Substitutions in an antibody Fv against a DUF7716 domain-containing protein

The target was a DUF7716 domain-containing protein from Bacillota, possibly just one domain of it: MGKLIELREVLLNATDFNWEDSLFLSSSEKWSLSSQCFLFNLDDLEDDEDLPKFAIDSDFIYVLSMADVQDIVDNAQQQLLKCSELELFQAFHYYIKNDAFISFT

The starting Fv, numbered sequentially along each chain, was: VH: EVQLVQSGAEVKKPGASVKVSCKASGYISTSYAFHWVRQAPGQGLEWIGGINIGLGKAVYRRKFQGRVTMTADTSTSTVYMELSSLRSEDTAVYYCARSHQLSPDEVWGQGTLVTVSS VL: DVQVTQSPSSLSASVGDRVTITCRSSQSSDDEYNLVIISWYLHKPGKAPQLLIYETSSRYSGVPDRFSGSGSGTDFTLTISSLQPEDFATYYCMQHLGNLYTFGQGTKVEIK

Backbone model:
């Protein structure tokens, strides 16, 4: 089972996570840097499963692939001398909402 | 432990230029940015600009735009700040600082006194 | 340019006092893309600045827990819960706004 970790840890350490995993967050809350999330490789699902059981049981939803998260963080690093966790979350949230990378100008 | 060692004190006349160096004892990488901060006598701290060598990105405070250039030499792990058209109000201690792009890690140089007098 | 204003400019205090320093950004609240990020520094004559608090409230490694930061939007506070002899110094907030960094004018904390 995937272990719950804070979203800030995923954003600040994105390259430490497997790009093939999918990021899940709870649908029952407004997301923040303190939000609990888990990572799961969808290739590990049984043939008759659409989602990991923990996600169904705990109202977690698929948000982004870790490949997308890594691209978001890399894009912010290309723009900023320093990437605070606040700016990384802003980039993450902007991408989900707009299907585009944020501009920090 | 990483250390930043800056070049020695400088005395300059108005209208001249100064180039201050900041040598890192460790490796320079795209994960780090270097900032230059000064303090004039009796004044507060003032950010001048910053550079990330791997990204080819230098950003300067508008006040210094056109008078400052920040460069680096990765082969010697050294960053430079050059300030031109010096004025008496540019008399200050100039600090370099290295910050990690994603973590709070931060290291400061010892400071370099630049005196501008006629 | 976005400005950062500290208050007070100076204060006198005794060992053991609680000290509060405020920092206000001129950043417009209508600009959702330009988050104000505040760090706090301690500076003593002849020494390099020392990072105390980063990202509003996070204590830098090795900084005593008597130092705390708080705030949001445009208004930010550094608190020293019980002033120690080594804490007499000038304190700066520094605003990080995208790639632009701006120090406040400083607050000198002097022994009473």

All structures and binding outcomes here were computed, and none was tested by experiment.

The first step made light Y33L in CDR-L1, and the variant was predicted to bind about as well as the starting design, which remained the baseline. The tyrosine had rested against target Y94 and I102, whereas leucine kept only I102. The contact with Y94 therefore seemed dispensable.

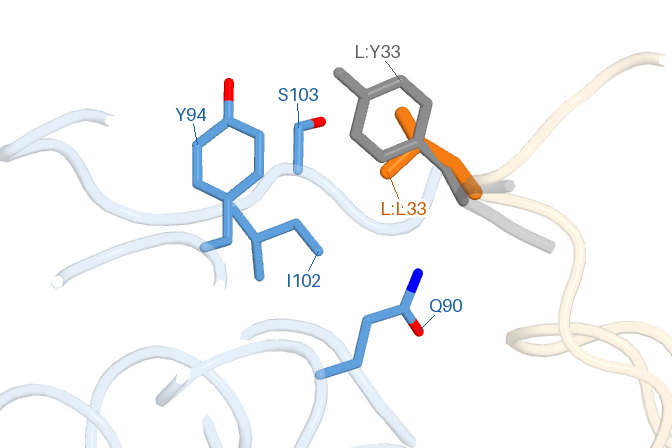
Light Y33L near target Q90, Y94 and I102, with the old side chain gray, the new one orange and target residues blue. The close-ups each come from a single predicted structure, whose polar contacts are dashed; the description keeps to bonds found in a majority of the models.

Heavy G50Y with light L35K made the predicted interaction far weaker than the baseline's. No reliable bound arrangement emerged. Heavy G50 had only grazed target L81, while light L35 had lain against target L86 and Q90. A ring might have crowded the first site, or a charge might have spoiled the second, but this step could not separate the two.

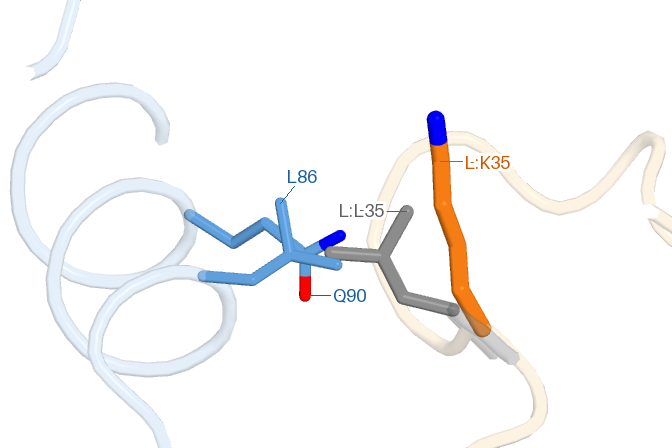
Light L35K beside target L86 and Q90.

The binder bearing heavy A33V, G50F and L102F was expected to hold the target far less well, and was set aside. It could not be placed with confidence. Heavy A33 and G50 had bordered target L81, and heavy L102, in CDR-H3, had met target Q77 and C83. Every substitution added bulk, so crowding was a plausible cause.

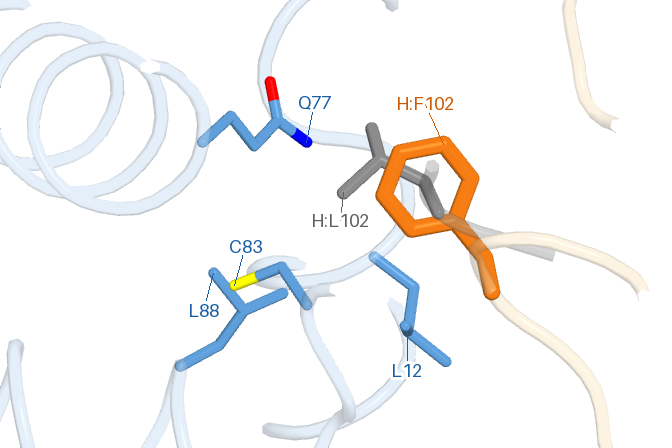
Heavy L102F among target L12, Q77, C83 and L88.

Heavy A33L with light E55L and N99G rendered the binder far less potent in the prediction. Again the new contacts were too uncertain to describe. Light E55 had hydrogen-bonded to the backbone of target E85, and light N99 to that of target Q79 and L81. Neither leucine nor glycine has a side chain able to do this, although the extra bulk beside target L81 could also have contributed.

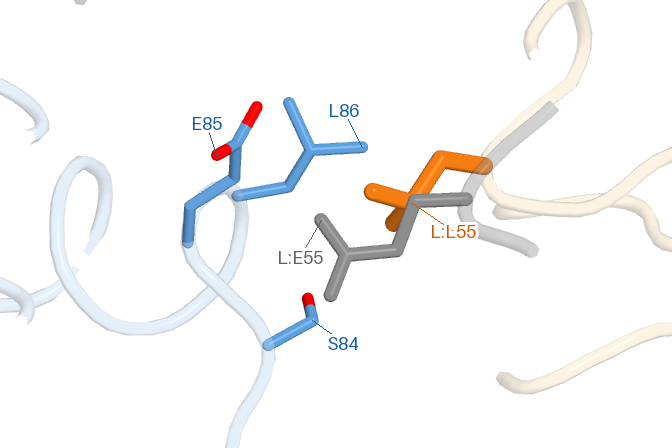
Light E55L beside target S84, E85 and L86.

Heavy L55T and L102S with light H96Q brought no real gain or loss in predicted binding, so the baseline stayed. Heavy T55 still met target Q78, but heavy S102 gave up the leucine's contacts with target Q77 and C83. Light Q96 preserved a hydrogen bond to target E87 and added one to the backbone of K82, and light Y101 engaged target L81 and K82. These gains may have offset the losses.

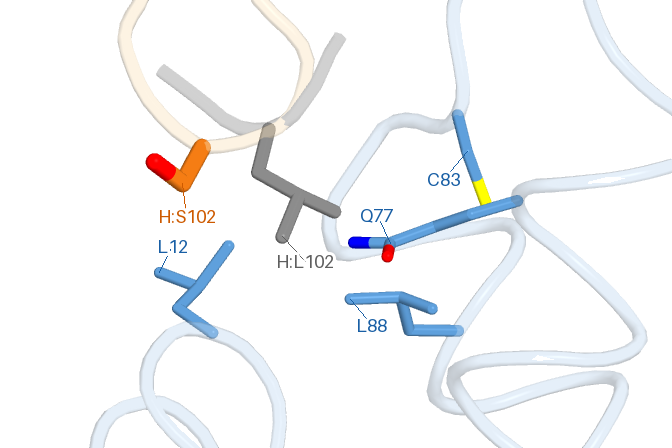
Heavy L102S with target L12, Q77, C83 and L88.

According to the prediction, the variant with heavy L55V, heavy Q101W and light N34S bound better, and it became the baseline. Heavy Q101, in CDR-H3, had hydrogen-bonded to target Q77 and the backbone of L80. Tryptophan exchanged those bonds for a broad contact across target V73, A76, Q77 and C83, keeping the main-chain bond to C83. Next door, heavy L102 shifted onto target L12 and L88. Heavy V55 still met target Q78, and light residue 34 still only brushed target Q90. The added nonpolar contact offered an explanation, but no single substitution could be credited.

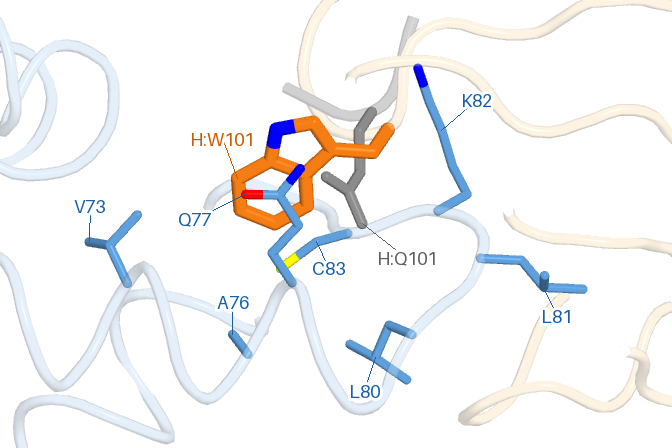
Heavy Q101W among target V73, A76, Q77, L80 and C83.

Relative to this baseline, heavy L102S alone made the modelled interaction far weaker. Leucine had nestled among target L12, C83 and L88, a hydrophobic patch that the small, polar serine scarcely reached. Several light-chain contacts disappeared too. The same substitution had been tolerated earlier alongside heavy Q101, heavy T55 and light Q96, so its cost apparently depended on its surroundings.

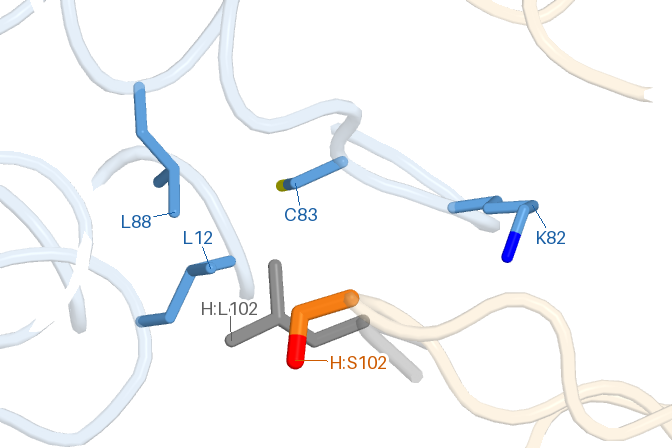
Heavy L102S near target L12, K82, C83 and L88.

The binder bearing heavy H100Y, heavy W101Q and light H96Q was predicted to stick less well than the baseline. Heavy residue 100 bonded to target K82 through its backbone with either side chain. Heavy Q101 regained bonds to the backbone of target Q77 and L80 but lost touch with V73, A76 and C83. Light Q96 added a bond to the backbone of target K82, while light E55 lost its bond to target E85. The decline could not be assigned to any one substitution.

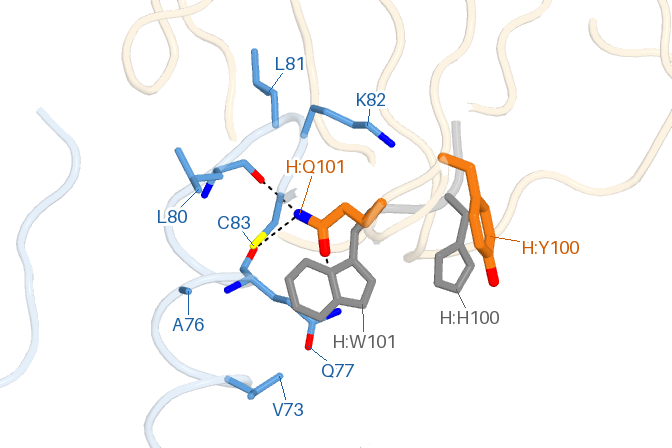
Heavy W101Q and H100Y with target V73, A76, Q77, L80, K82 and C83.

Heavy S99R with light Y33W and E55D left the binder far less potent in the computed complex, and the binding arrangement itself changed. Light Y33 had contacted target Q90, Y94 and I102, but the tryptophan lay against target W31, F89, F92, H93 and I96. Light D55 met target L86 instead of S84 and E85. Heavy R99 found no stable partner. Since the serine had sat close to target K82, a long, positive side chain may have been unwelcome there.

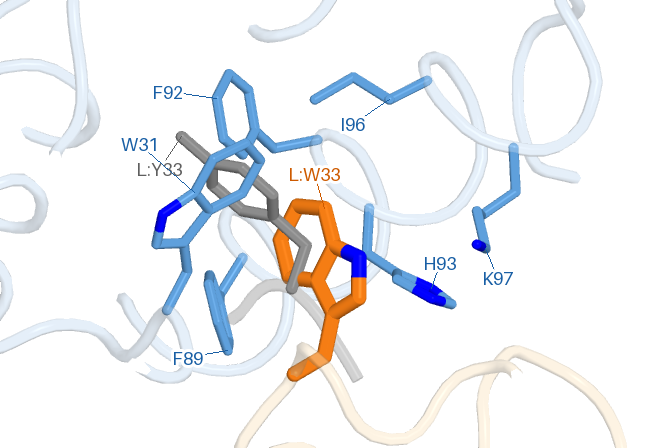
Light Y33W near target W31, F89, F92, H93 and I96, with the old binder superimposed on the new pose.

The heavy G50V variant was dropped, with far worse predicted binding. Valine made real contact with target L81, which glycine had hardly touched. Heavy N52 and K57 also came against L81, but heavy H35 and V59 lost it. Even a modest side chain at this CDR-H2 position seemed to displace the target leucine from its seat, so a new contact was not necessarily a useful one.

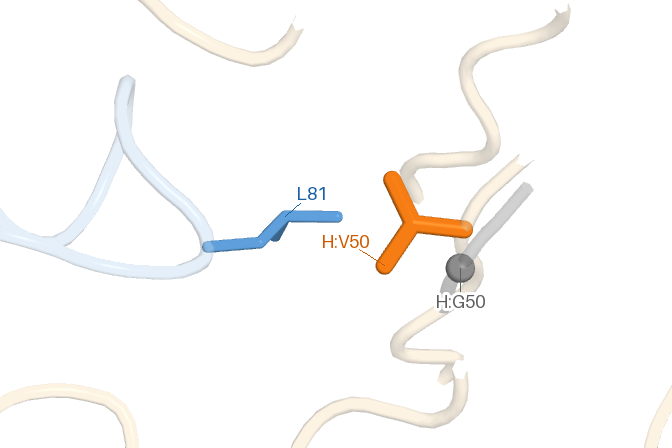
Heavy G50V beside target L81.

According to the prediction, the variant with heavy N52I and S99V bound better, and both substitutions joined the baseline. Each replaced a polar residue that had barely reached the target. Heavy I52 now lay along target Q79, L80 and L81, and heavy V99 pressed against target K82, whose long side chain offers nonpolar surface as well as charge. Heavy W47, in the framework, and light N99 also closed on target L81, although heavy V59 drew away. Together the substitutions appeared to fill spare room around this loop.

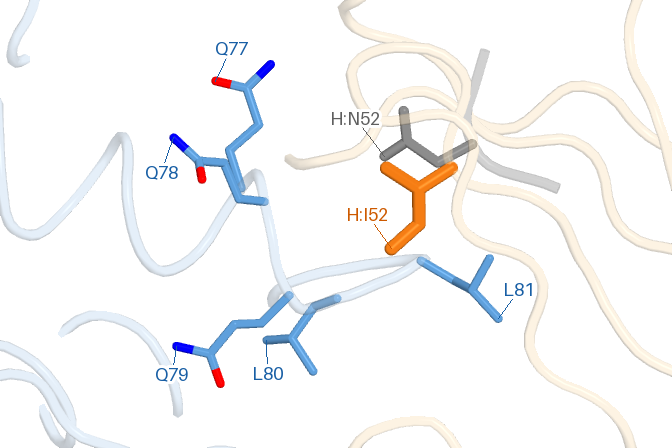
Heavy N52I alongside target Q77 through L81.

Relative to the new baseline, heavy W101Q made the predicted interaction stronger, and it was carried forward. Glutamine gave up the ring's contacts with target V73 and A76, but hydrogen-bonded to the Q77 side chain and the backbone of Q77 and L80, while the main-chain bond to C83 survived. Heavy S31 gained a bond to target Q77, and heavy L102 moved from target L12 onto V73 and Q77. Glutamine thus seemed to satisfy the polar groups while leucine covered the nonpolar surface. This isolated comparison cautioned against crediting tryptophan for the earlier gain, though the preference might have changed with heavy I52 and V99 present.

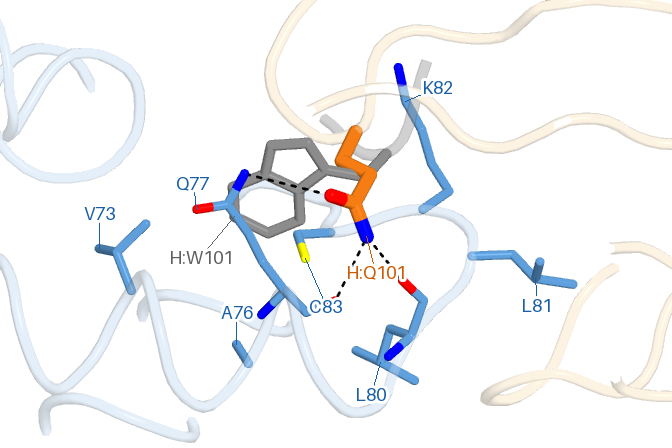
Heavy W101Q among target V73, A76, Q77, L80 and C83.

The binder bearing heavy S31T and A33L, both in CDR-H1, was expected to stick less well than the baseline. Threonine lost the serine's hydrogen bond to target Q77. Leucine kept the alanine's contact with target L81 and extended to K82, and new bonds formed to the backbone of that loop. The lost bond or crowding by leucine might have outweighed these additions.

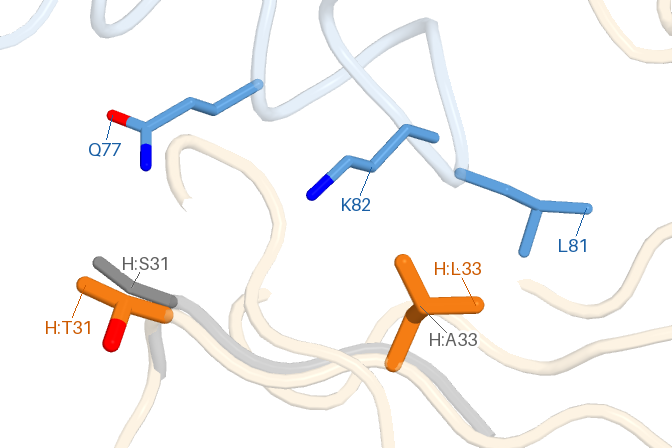
Heavy A33L and S31T with target Q77, L81 and K82.

Heavy S31T with heavy V59Q left predicted potency about the same, and the baseline was retained. The bond to target Q77 was lost again, and heavy residue 59 only skimmed target L81 as either valine or glutamine. That bond therefore seemed to matter little, which made A33L the likelier cause of the preceding decline.

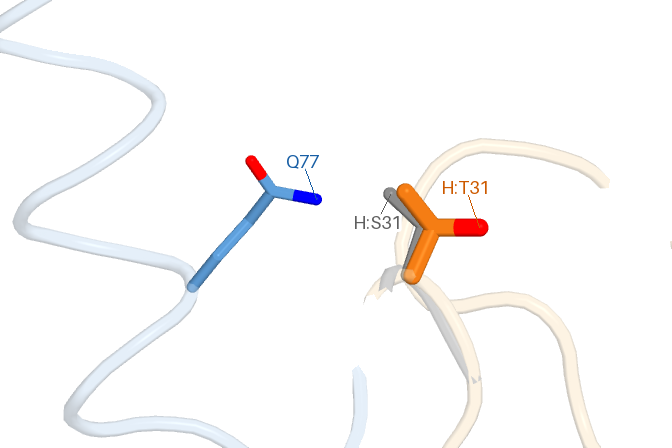
Heavy S31T beside target Q77.

The heavy G50Y variant was dropped, as it was predicted to bind far worse. It had no dependable placement on the target. Like the valine result, this suggested that target L81 needed the space left by glycine, and it offered a sufficient explanation for the earlier combinations with an aromatic residue there.

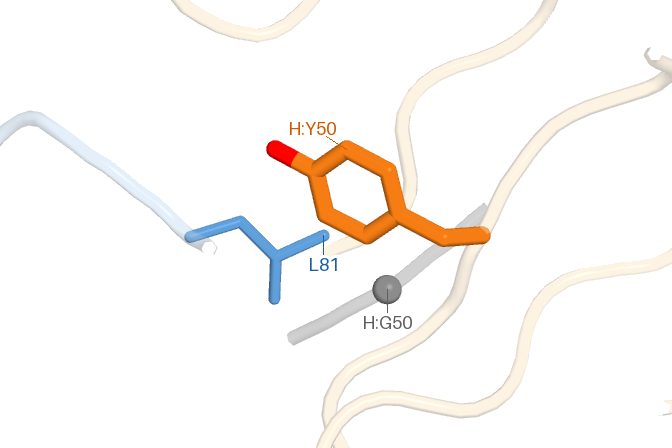
Heavy G50Y beside target L81.

The best design overall carried heavy N52I, L55V and S99V and light N34S, with heavy residue 101 back at glutamine. It was predicted to bind far better than the start, through a confidently modelled interface.

Its sequence was: VH: EVQLVQSGAEVKKPGASVKVSCKASGYISTSYAFHWVRQAPGQGLEWIGGIIIGVGKAVYRRKFQGRVTMTADTSTSTVYMELSSLRSEDTAVYYCARVHQLSPDEVWGQGTLVTVSS VL: DVQVTQSPSSLSASVGDRVTITCRSSQSSDDEYSLVIISWYLHKPGKAPQLLIYETSSRYSGVPDRFSGSGSGTDFTLTISSLQPEDFATYYCMQHLGNLYTFGQGTKVEIK

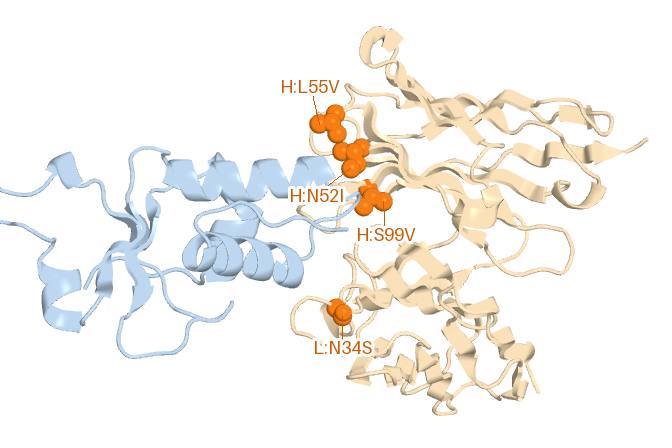
The final complex, with the target pale blue, the binder pale orange and side chains that differ from the start as orange spheres.

The predictions favored a binder that enclosed the target loop from L80 to C83 without crowding it. Target L81 sat among heavy A33, H35, W47 and I52 and light N99 and Y101. This pocket did best with glycine at heavy 50 and probably a small residue at heavy 33. Branched hydrophobic residues at heavy 52 and 99 were favored as a pair. In CDR-H3, the preferred arrangement was a hydrogen-bonding glutamine at heavy 101 and a leucine at heavy 102, with main-chain bonds to target K82 and C83.

On the light chain, the best design kept hydrophobic L35 and I37 against target L86, E55 against target S84, and N99 bonded to the target backbone, although none was tested alone. Light 33 and heavy 31, 55 and 59 tolerated some change. The predictions argued most clearly against adding a side chain at heavy 50, and against serine at heavy 102 when heavy 101 was tryptophan. More tentatively, they disfavored bulk at heavy 33 and positive charge at heavy 99 or light 35.